The target is an N-acetyltransferase from Sphingomonadales.

Target sequence: MTAPLLTTERFELWLPQAEDLEGLYRLTEDEETRRFLGGAVADRTDSFGRLLKNAGCWSLYGYGTFAVRPRGETELIANCGVFHTWRGLPGLDDVAEGGWIVRKDWWGRGVAGEVMRCALDWFDATHGAPRVACMIEEGNTASERVAASLGFVEYHRHQDPDGHYLRLYERSGCRT

Starting binder sequence: MTLLDQLERLLVRFGDDPDIVAQVERIIRAYRRNGNNDDSPELDEEYDKLIELYREYNERLRQQ

None of these binders has been made or assayed, so every structure and effect on binding is a computed prediction.

## Step 1: R9M, D44N, N58Q

Together, R9M, D44N and N58Q are expected to hurt severely. In the starting binder, Arg9 and Asp44 form salt bridges with target Asp121 and Arg145, while Asn58 hydrogen-bonds to the backbone of target Glu154. Neutral replacements cannot keep those bridges, a plausible cost, but the variant cannot be placed reliably.

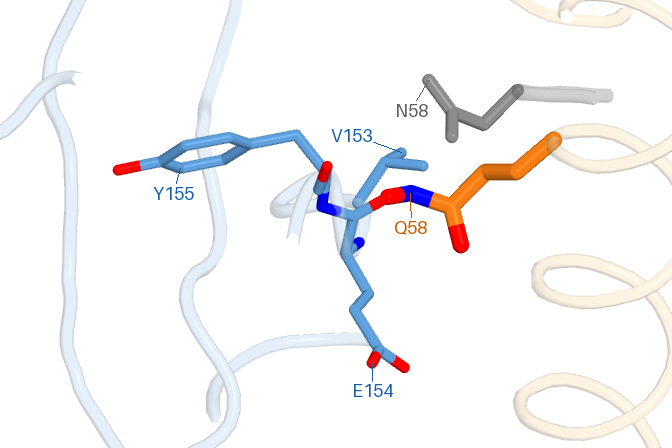
N58Q near target Val153, Glu154 and Tyr155, with the old side chain gray, the new one orange and target residues blue. Dashes in these pictures mark polar contacts in a single prediction; the text follows the consensus of the predictions, so the two can differ.

## Step 2: M1A, L3Y, Y47R

M1A, L3Y and Y47R are expected to hurt greatly. Binder Tyr3 gains a hydrogen bond to target Ser149, but Ala1 gives up methionine's packing against target Arg117 and Asp121. Binder Arg47 loses tyrosine's contact with target Ser149 and sets a positive charge against target Arg145, which may be unfavorable.

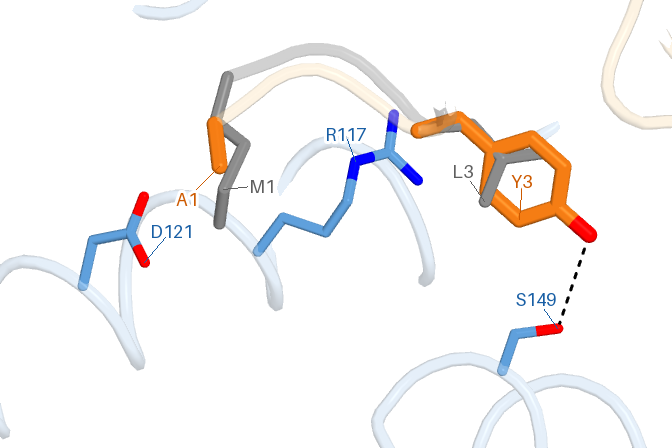
M1A and L3Y beside target Arg117, Asp121 and Ser149.

## Step 3: L3F, D38E, D44L

The combination of L3F, D38E and D44L is expected to help, and becomes the parent sequence. In the binder's first helix, Phe3 rests against target Arg117, which leucine only grazed. The longer loop residue Glu38 keeps the salt bridge to that arginine and also reaches target Gly110. In the third helix, Leu44 gives up a salt bridge but still lies against target Arg145. Arginine's hydrocarbon stem can accommodate nonpolar neighbors, so better packing may explain the joint gain.

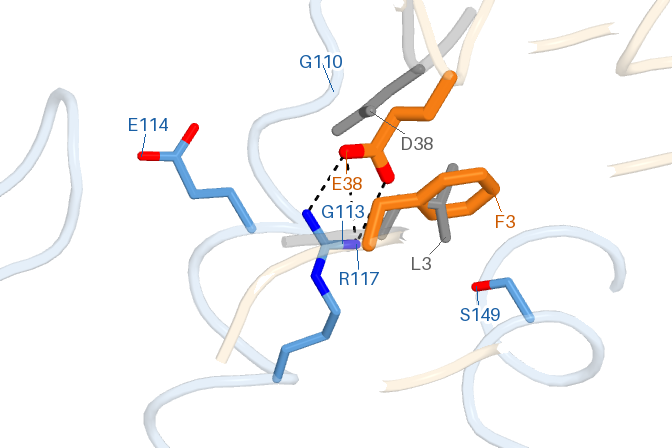
D38E and L3F with target Gly110, Arg117 and Ser149.

## Step 4: R13Q, Y47L

R13Q with Y47L is expected to make little difference, so the parent sequence stays. Binder Gln13 loses arginine's hydrogen bond to the backbone of target Gly151. Binder Leu47 touches target Arg145 and Ser149 just as tyrosine did, suggesting that an aromatic ring is unnecessary there.

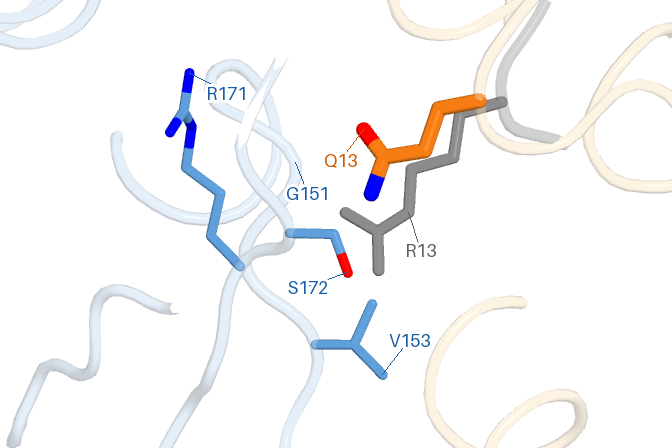
R13Q near target Gly151 and Ser172.

## Step 5: D39Y, D48Q, I51M

D39Y, D48Q and I51M are expected to hurt badly. In the parent sequence, Asp39 hydrogen-bonds to the backbone of target Arg109 and Gly110, Asp48 pairs with target Arg145, and Ile51 lies against target Glu144, Arg145 and Ala148. Removing both carboxylates may undo these polar anchors, though no dependable complex emerges to show it.

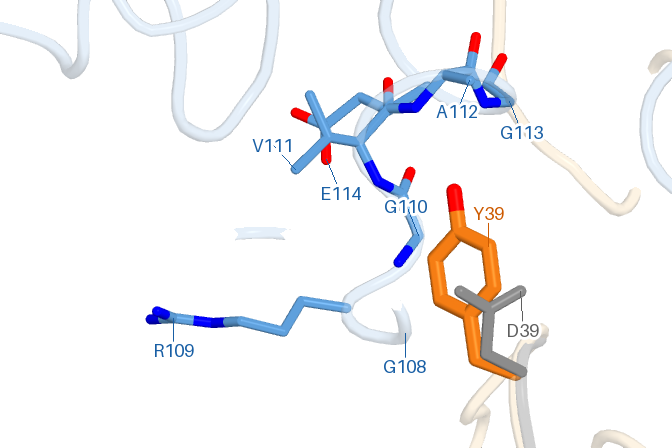
D39Y laid onto the earlier pose, by target Gly108, Arg109 and Gly110.

## Step 6: L10N, L61K

The pair L10N and L61K is expected to hurt. Binder Asn10 gains a hydrogen bond to the backbone of target Ser149, but binder Leu50 and Tyr54 lose their packing and hydrogen bond, respectively, with target Ala148. Binder position 61 makes no lasting contact either way. Replacing the leucines with polar residues might unsettle the binder's helices.

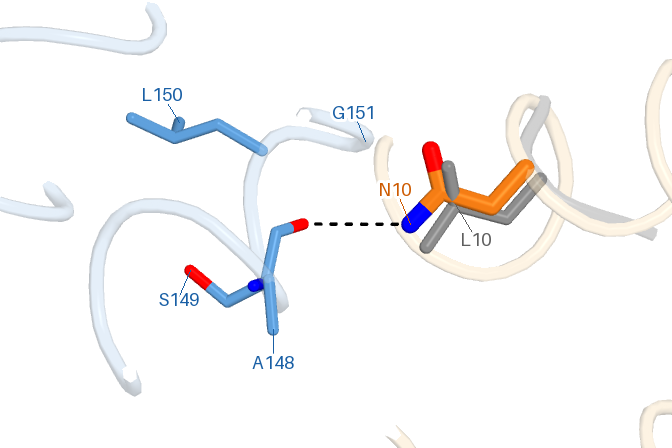
L10N beside target Ala148, Ser149, Leu150 and Gly151.

## Step 7: Q6L, E38Q, R55W

Q6L, E38Q and R55W are expected to hurt sharply. The parent sequence has Gln6 against target Arg117 and Leu150, Glu38 paired with target Arg117, and Arg55 paired with target Glu154. Neither glutamine nor tryptophan can form a salt bridge, which may be why the variant finds no convincing placement.

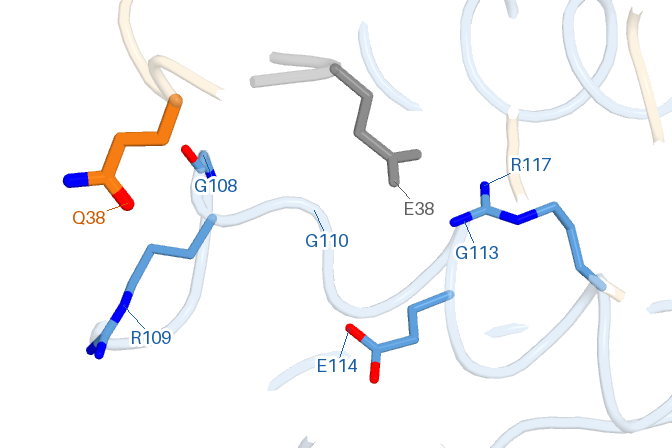
E38Q laid onto the earlier pose, near target Gly110 and Arg117.

## Step 8: D39E, Y47L

D39E and Y47L are expected to help, and both enter the parent sequence. Binder Glu39 keeps the hydrogen bond to the backbone of target Gly110 and loses the one to Arg109, but now lies along the target loop from Gly108 to Gly110. Binder Leu47 preserves tyrosine's contacts. Glutamate's extra reach may suit this glycine-rich loop, although neither edit is examined alone.

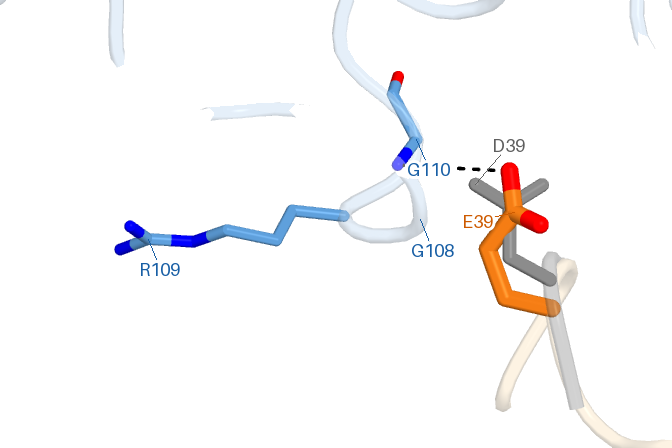
D39E against target Gly108, Arg109 and Gly110.

## Step 9: R13Q, Y54Q, N58G

Combining R13Q, Y54Q and N58G is expected to help, giving a new parent sequence. Binder Arg13 had slipped to the margin, whereas Gln13 now hydrogen-bonds to the backbone of target Gly151, unlike in step 4. Binder Gln54 keeps tyrosine's hydrogen bond to the backbone of target Ala148 but leaves target Phe152 and Val153. Binder Gly58 loses the bond to target Glu154's backbone, and binder Arg62 takes it up. Smaller side chains may let the helices settle closer, since binder Leu10 and Leu50 now meet target Ser149 and Ala148.

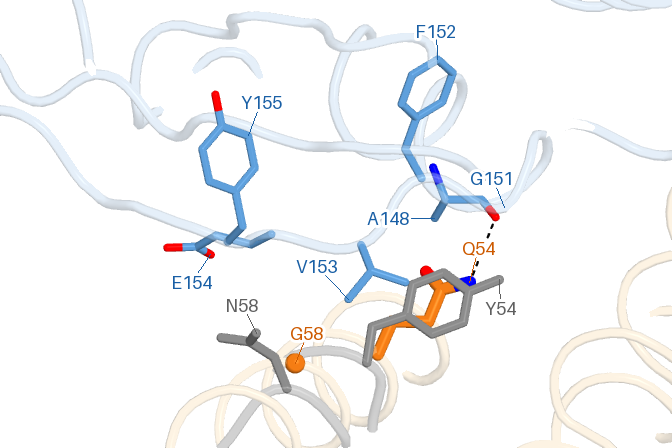
Y54Q and N58G with target Ala148, Phe152, Val153 and Glu154.

## Step 10: F3L, L47Q

F3L with L47Q is expected to hurt substantially. Binder Leu3 no longer holds against target Arg117, and binder Gln47 only brushes target Arg145. New polar contacts elsewhere, including a salt bridge from binder Arg55 to target Glu144, apparently cannot replace the nonpolar cover on these arginines.

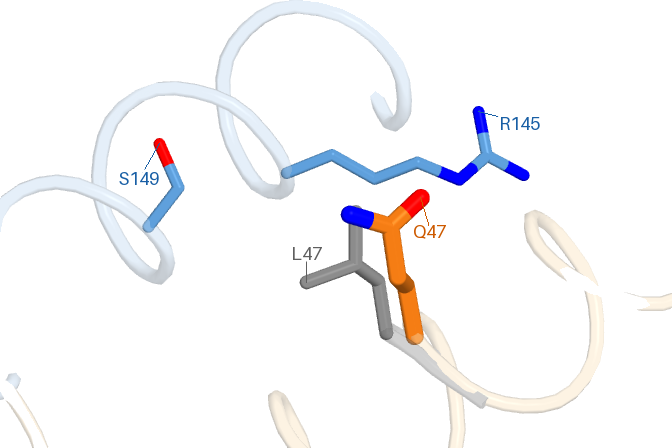
L47Q near target Arg145 and Ser149.

## Step 11: R9K, E38L, L44E

R9K, E38L and L44E are expected to hurt heavily. The binder shifts: Lys9 loses the salt bridge to target Asp121 despite keeping its charge, and Leu38 loses the one to target Arg117. Binder Glu44 gains a bridge to target Arg145, which seems insufficient compensation.

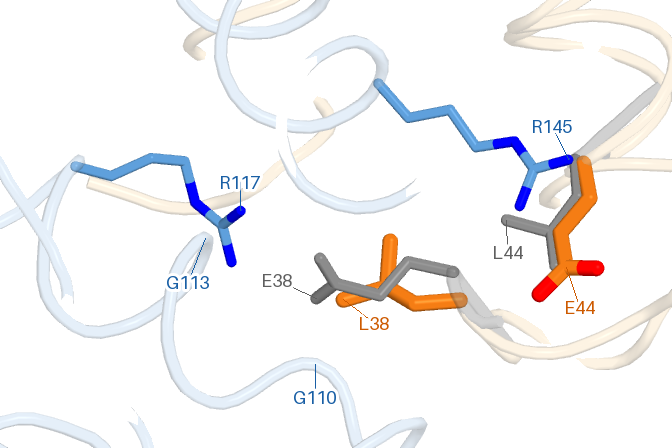
E38L and L44E with target Gly110, Arg117 and Arg145.

## Step 12: F3S, L44M, R62I

A large setback is predicted for F3S, L44M and R62I, which together are expected to hurt. Binder Ser3 trades packing for a hydrogen bond to target Arg117, while binder Met44 still meets target Arg145. Binder Ile62 cannot donate arginine's hydrogen bond to the backbone of target Glu154 and scarcely reaches target Tyr155. Binder Glu39 also releases target Gly110, so both ends of the interface appear to loosen.

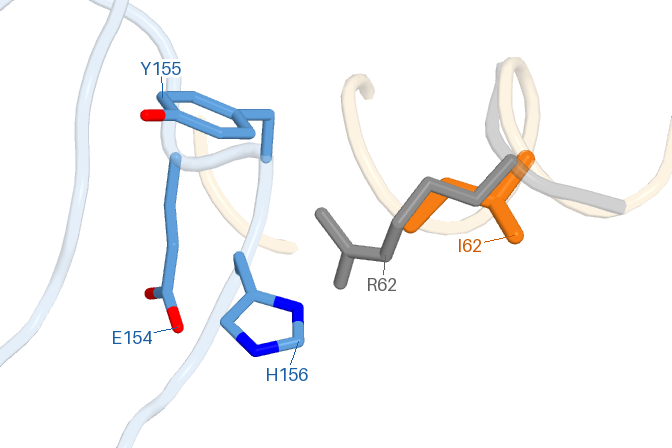
R62I beside target Glu154, Tyr155 and His156.

## Step 13: D48R, I51F, Q54F

D48R, I51F and Q54F are expected to hurt severely. Binder Arg48 would face target Arg145 with a like charge where aspartate formed a salt bridge. The phenylalanines add bulk by target Glu144 and Ala148, and binder Phe54 lacks glutamine's hydrogen-bonding group. These explanations are tentative because the variant's position is unresolved.

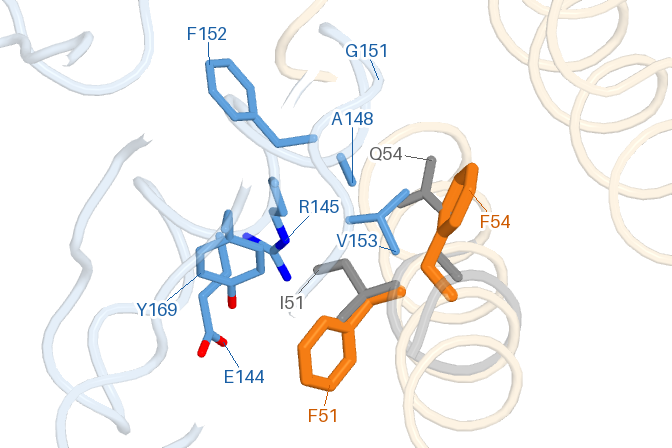
I51F and Q54F laid onto the earlier pose, by target Glu144, Arg145 and Ala148.

## Step 14: L10N, N37D, Q54E

Taken together, L10N, N37D and Q54E are expected to hurt greatly. In the parent sequence, Leu10 touches target Ser149, Gln54 bonds to the backbone of target Ala148, and Asn37 has no stable partner. Glutamate cannot donate a hydrogen bond to a backbone carbonyl, a possible cause, but no reliable binding mode is found.

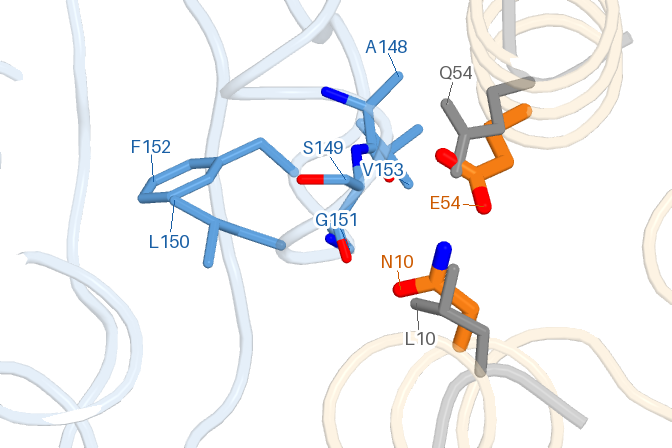
Q54E and L10N laid onto the earlier pose, near target Ala148 and Ser149.

## Step 15: F3L, F14H, L47P

F3L, F14H and L47P are expected to hurt badly. They replace the binder's nonpolar contacts with target Arg117, Val153 and Arg145, respectively. Proline may also disrupt the binder's third helix, though the complex is too uncertain to separate these effects.

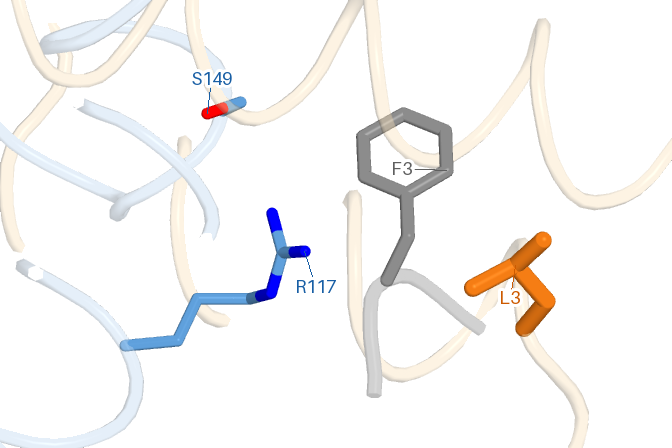
F3L laid onto the earlier pose, beside target Arg117 and Ser149.

## Step 16: L10I, E39L

L10I and E39L are expected to hurt markedly. The binder moves to another site, with Ile10 against target Leu52 and Leu39 against target Leu21 and Arg44. Leucine's side chain cannot reproduce glutamate's hydrogen bond to target Gly110, which may weaken the preference for the original site.

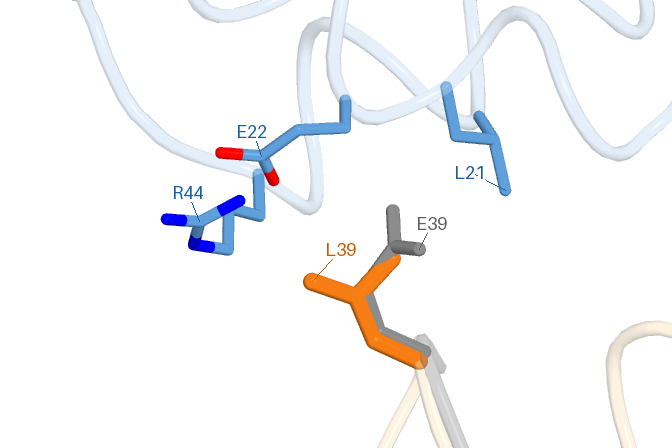
E39L near target Leu21, Glu22 and Arg44, with the old binder laid onto the new pose.

## Step 17: F14Y, I51K, R62K

The edits F14Y, I51K and R62K are expected to hurt severely. Binder Tyr14 adds a hydroxyl at a nonpolar contact with target Val153, and binder Lys51 would bring positive charge beside target Arg145. Binder Lys62 may not reproduce arginine's hold on target Glu154 and Tyr155. No trustworthy arrangement is available to check these ideas.

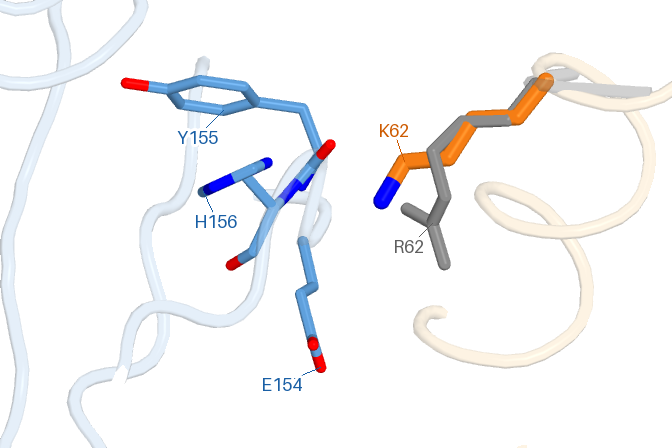
R62K laid onto the earlier pose, by target Glu154 and Tyr155.

## Step 18: F3Q, L10R, Q54M

F3Q, L10R and Q54M are expected to hurt substantially. Binder Gln3 hydrogen-bonds to target Glu114 and Arg117, and binder Arg10 pairs with target Asp121 and Asp124 while approaching the like-charged Arg171. However, binder Met54, Gln6 and Gln13 no longer bond to the backbone of target Ala148, Ser149 and Gly151, losses that may outweigh the new charge pairs.

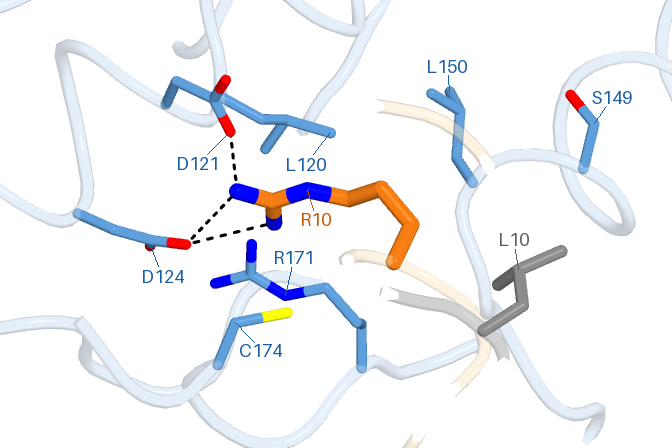
L10R near target Asp121, Asp124 and Arg171, with the old binder laid onto the new pose.

## The final design

The best design comes from step 9 and carries L3F, R13Q, D38E, D39E, D44L, Y47L, Y54Q and N58G. It is expected to bind far better than the starting sequence, with a confidently modelled interface.

Final sequence: MTFLDQLERLLVQFGDDPDIVAQVERIIRAYRRNGNNEESPELLEELDKLIELQREYGERLRQQ

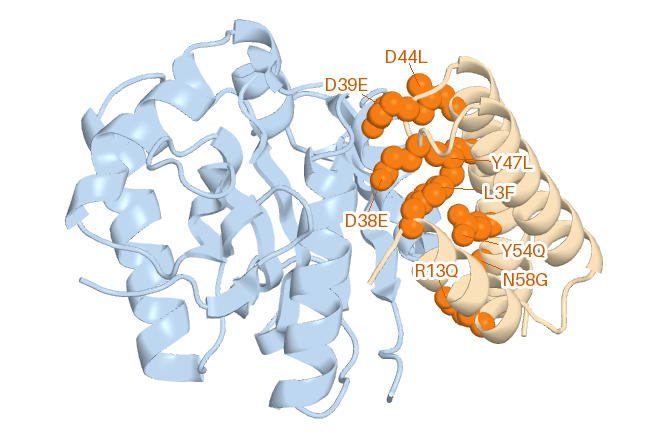
The final complex, with the target pale blue, the binder pale orange and side chains that differ from the start as orange spheres.

Because edits come in groups, individual preferences remain inferences. The predictions favor giving each of the target's key arginines both nonpolar cover and an acidic partner: binder Phe3 and Glu38 for Arg117, and binder Leu44, Leu47, Ile51 and Asp48 for Arg145. They also favor binder Arg9 and Arg55 opposite target Asp121 and Glu154, with nonpolar binder Leu10 and Phe14 against target Ser149 and Val153.

Exposed target backbone appears to want hydrogen-bonding side chains: binder Gln6, Gln13 and Gln54 for Ser149, Gly151 and Ala148, binder Glu39 for Gly110, and binder Arg62 for Glu154. The predictions argue against placing positive charge beside target Arg145, removing the acids at binder positions 38, 39 and 48, shrinking binder Phe3, or trading the established packing and backbone bonds for new polar contacts elsewhere.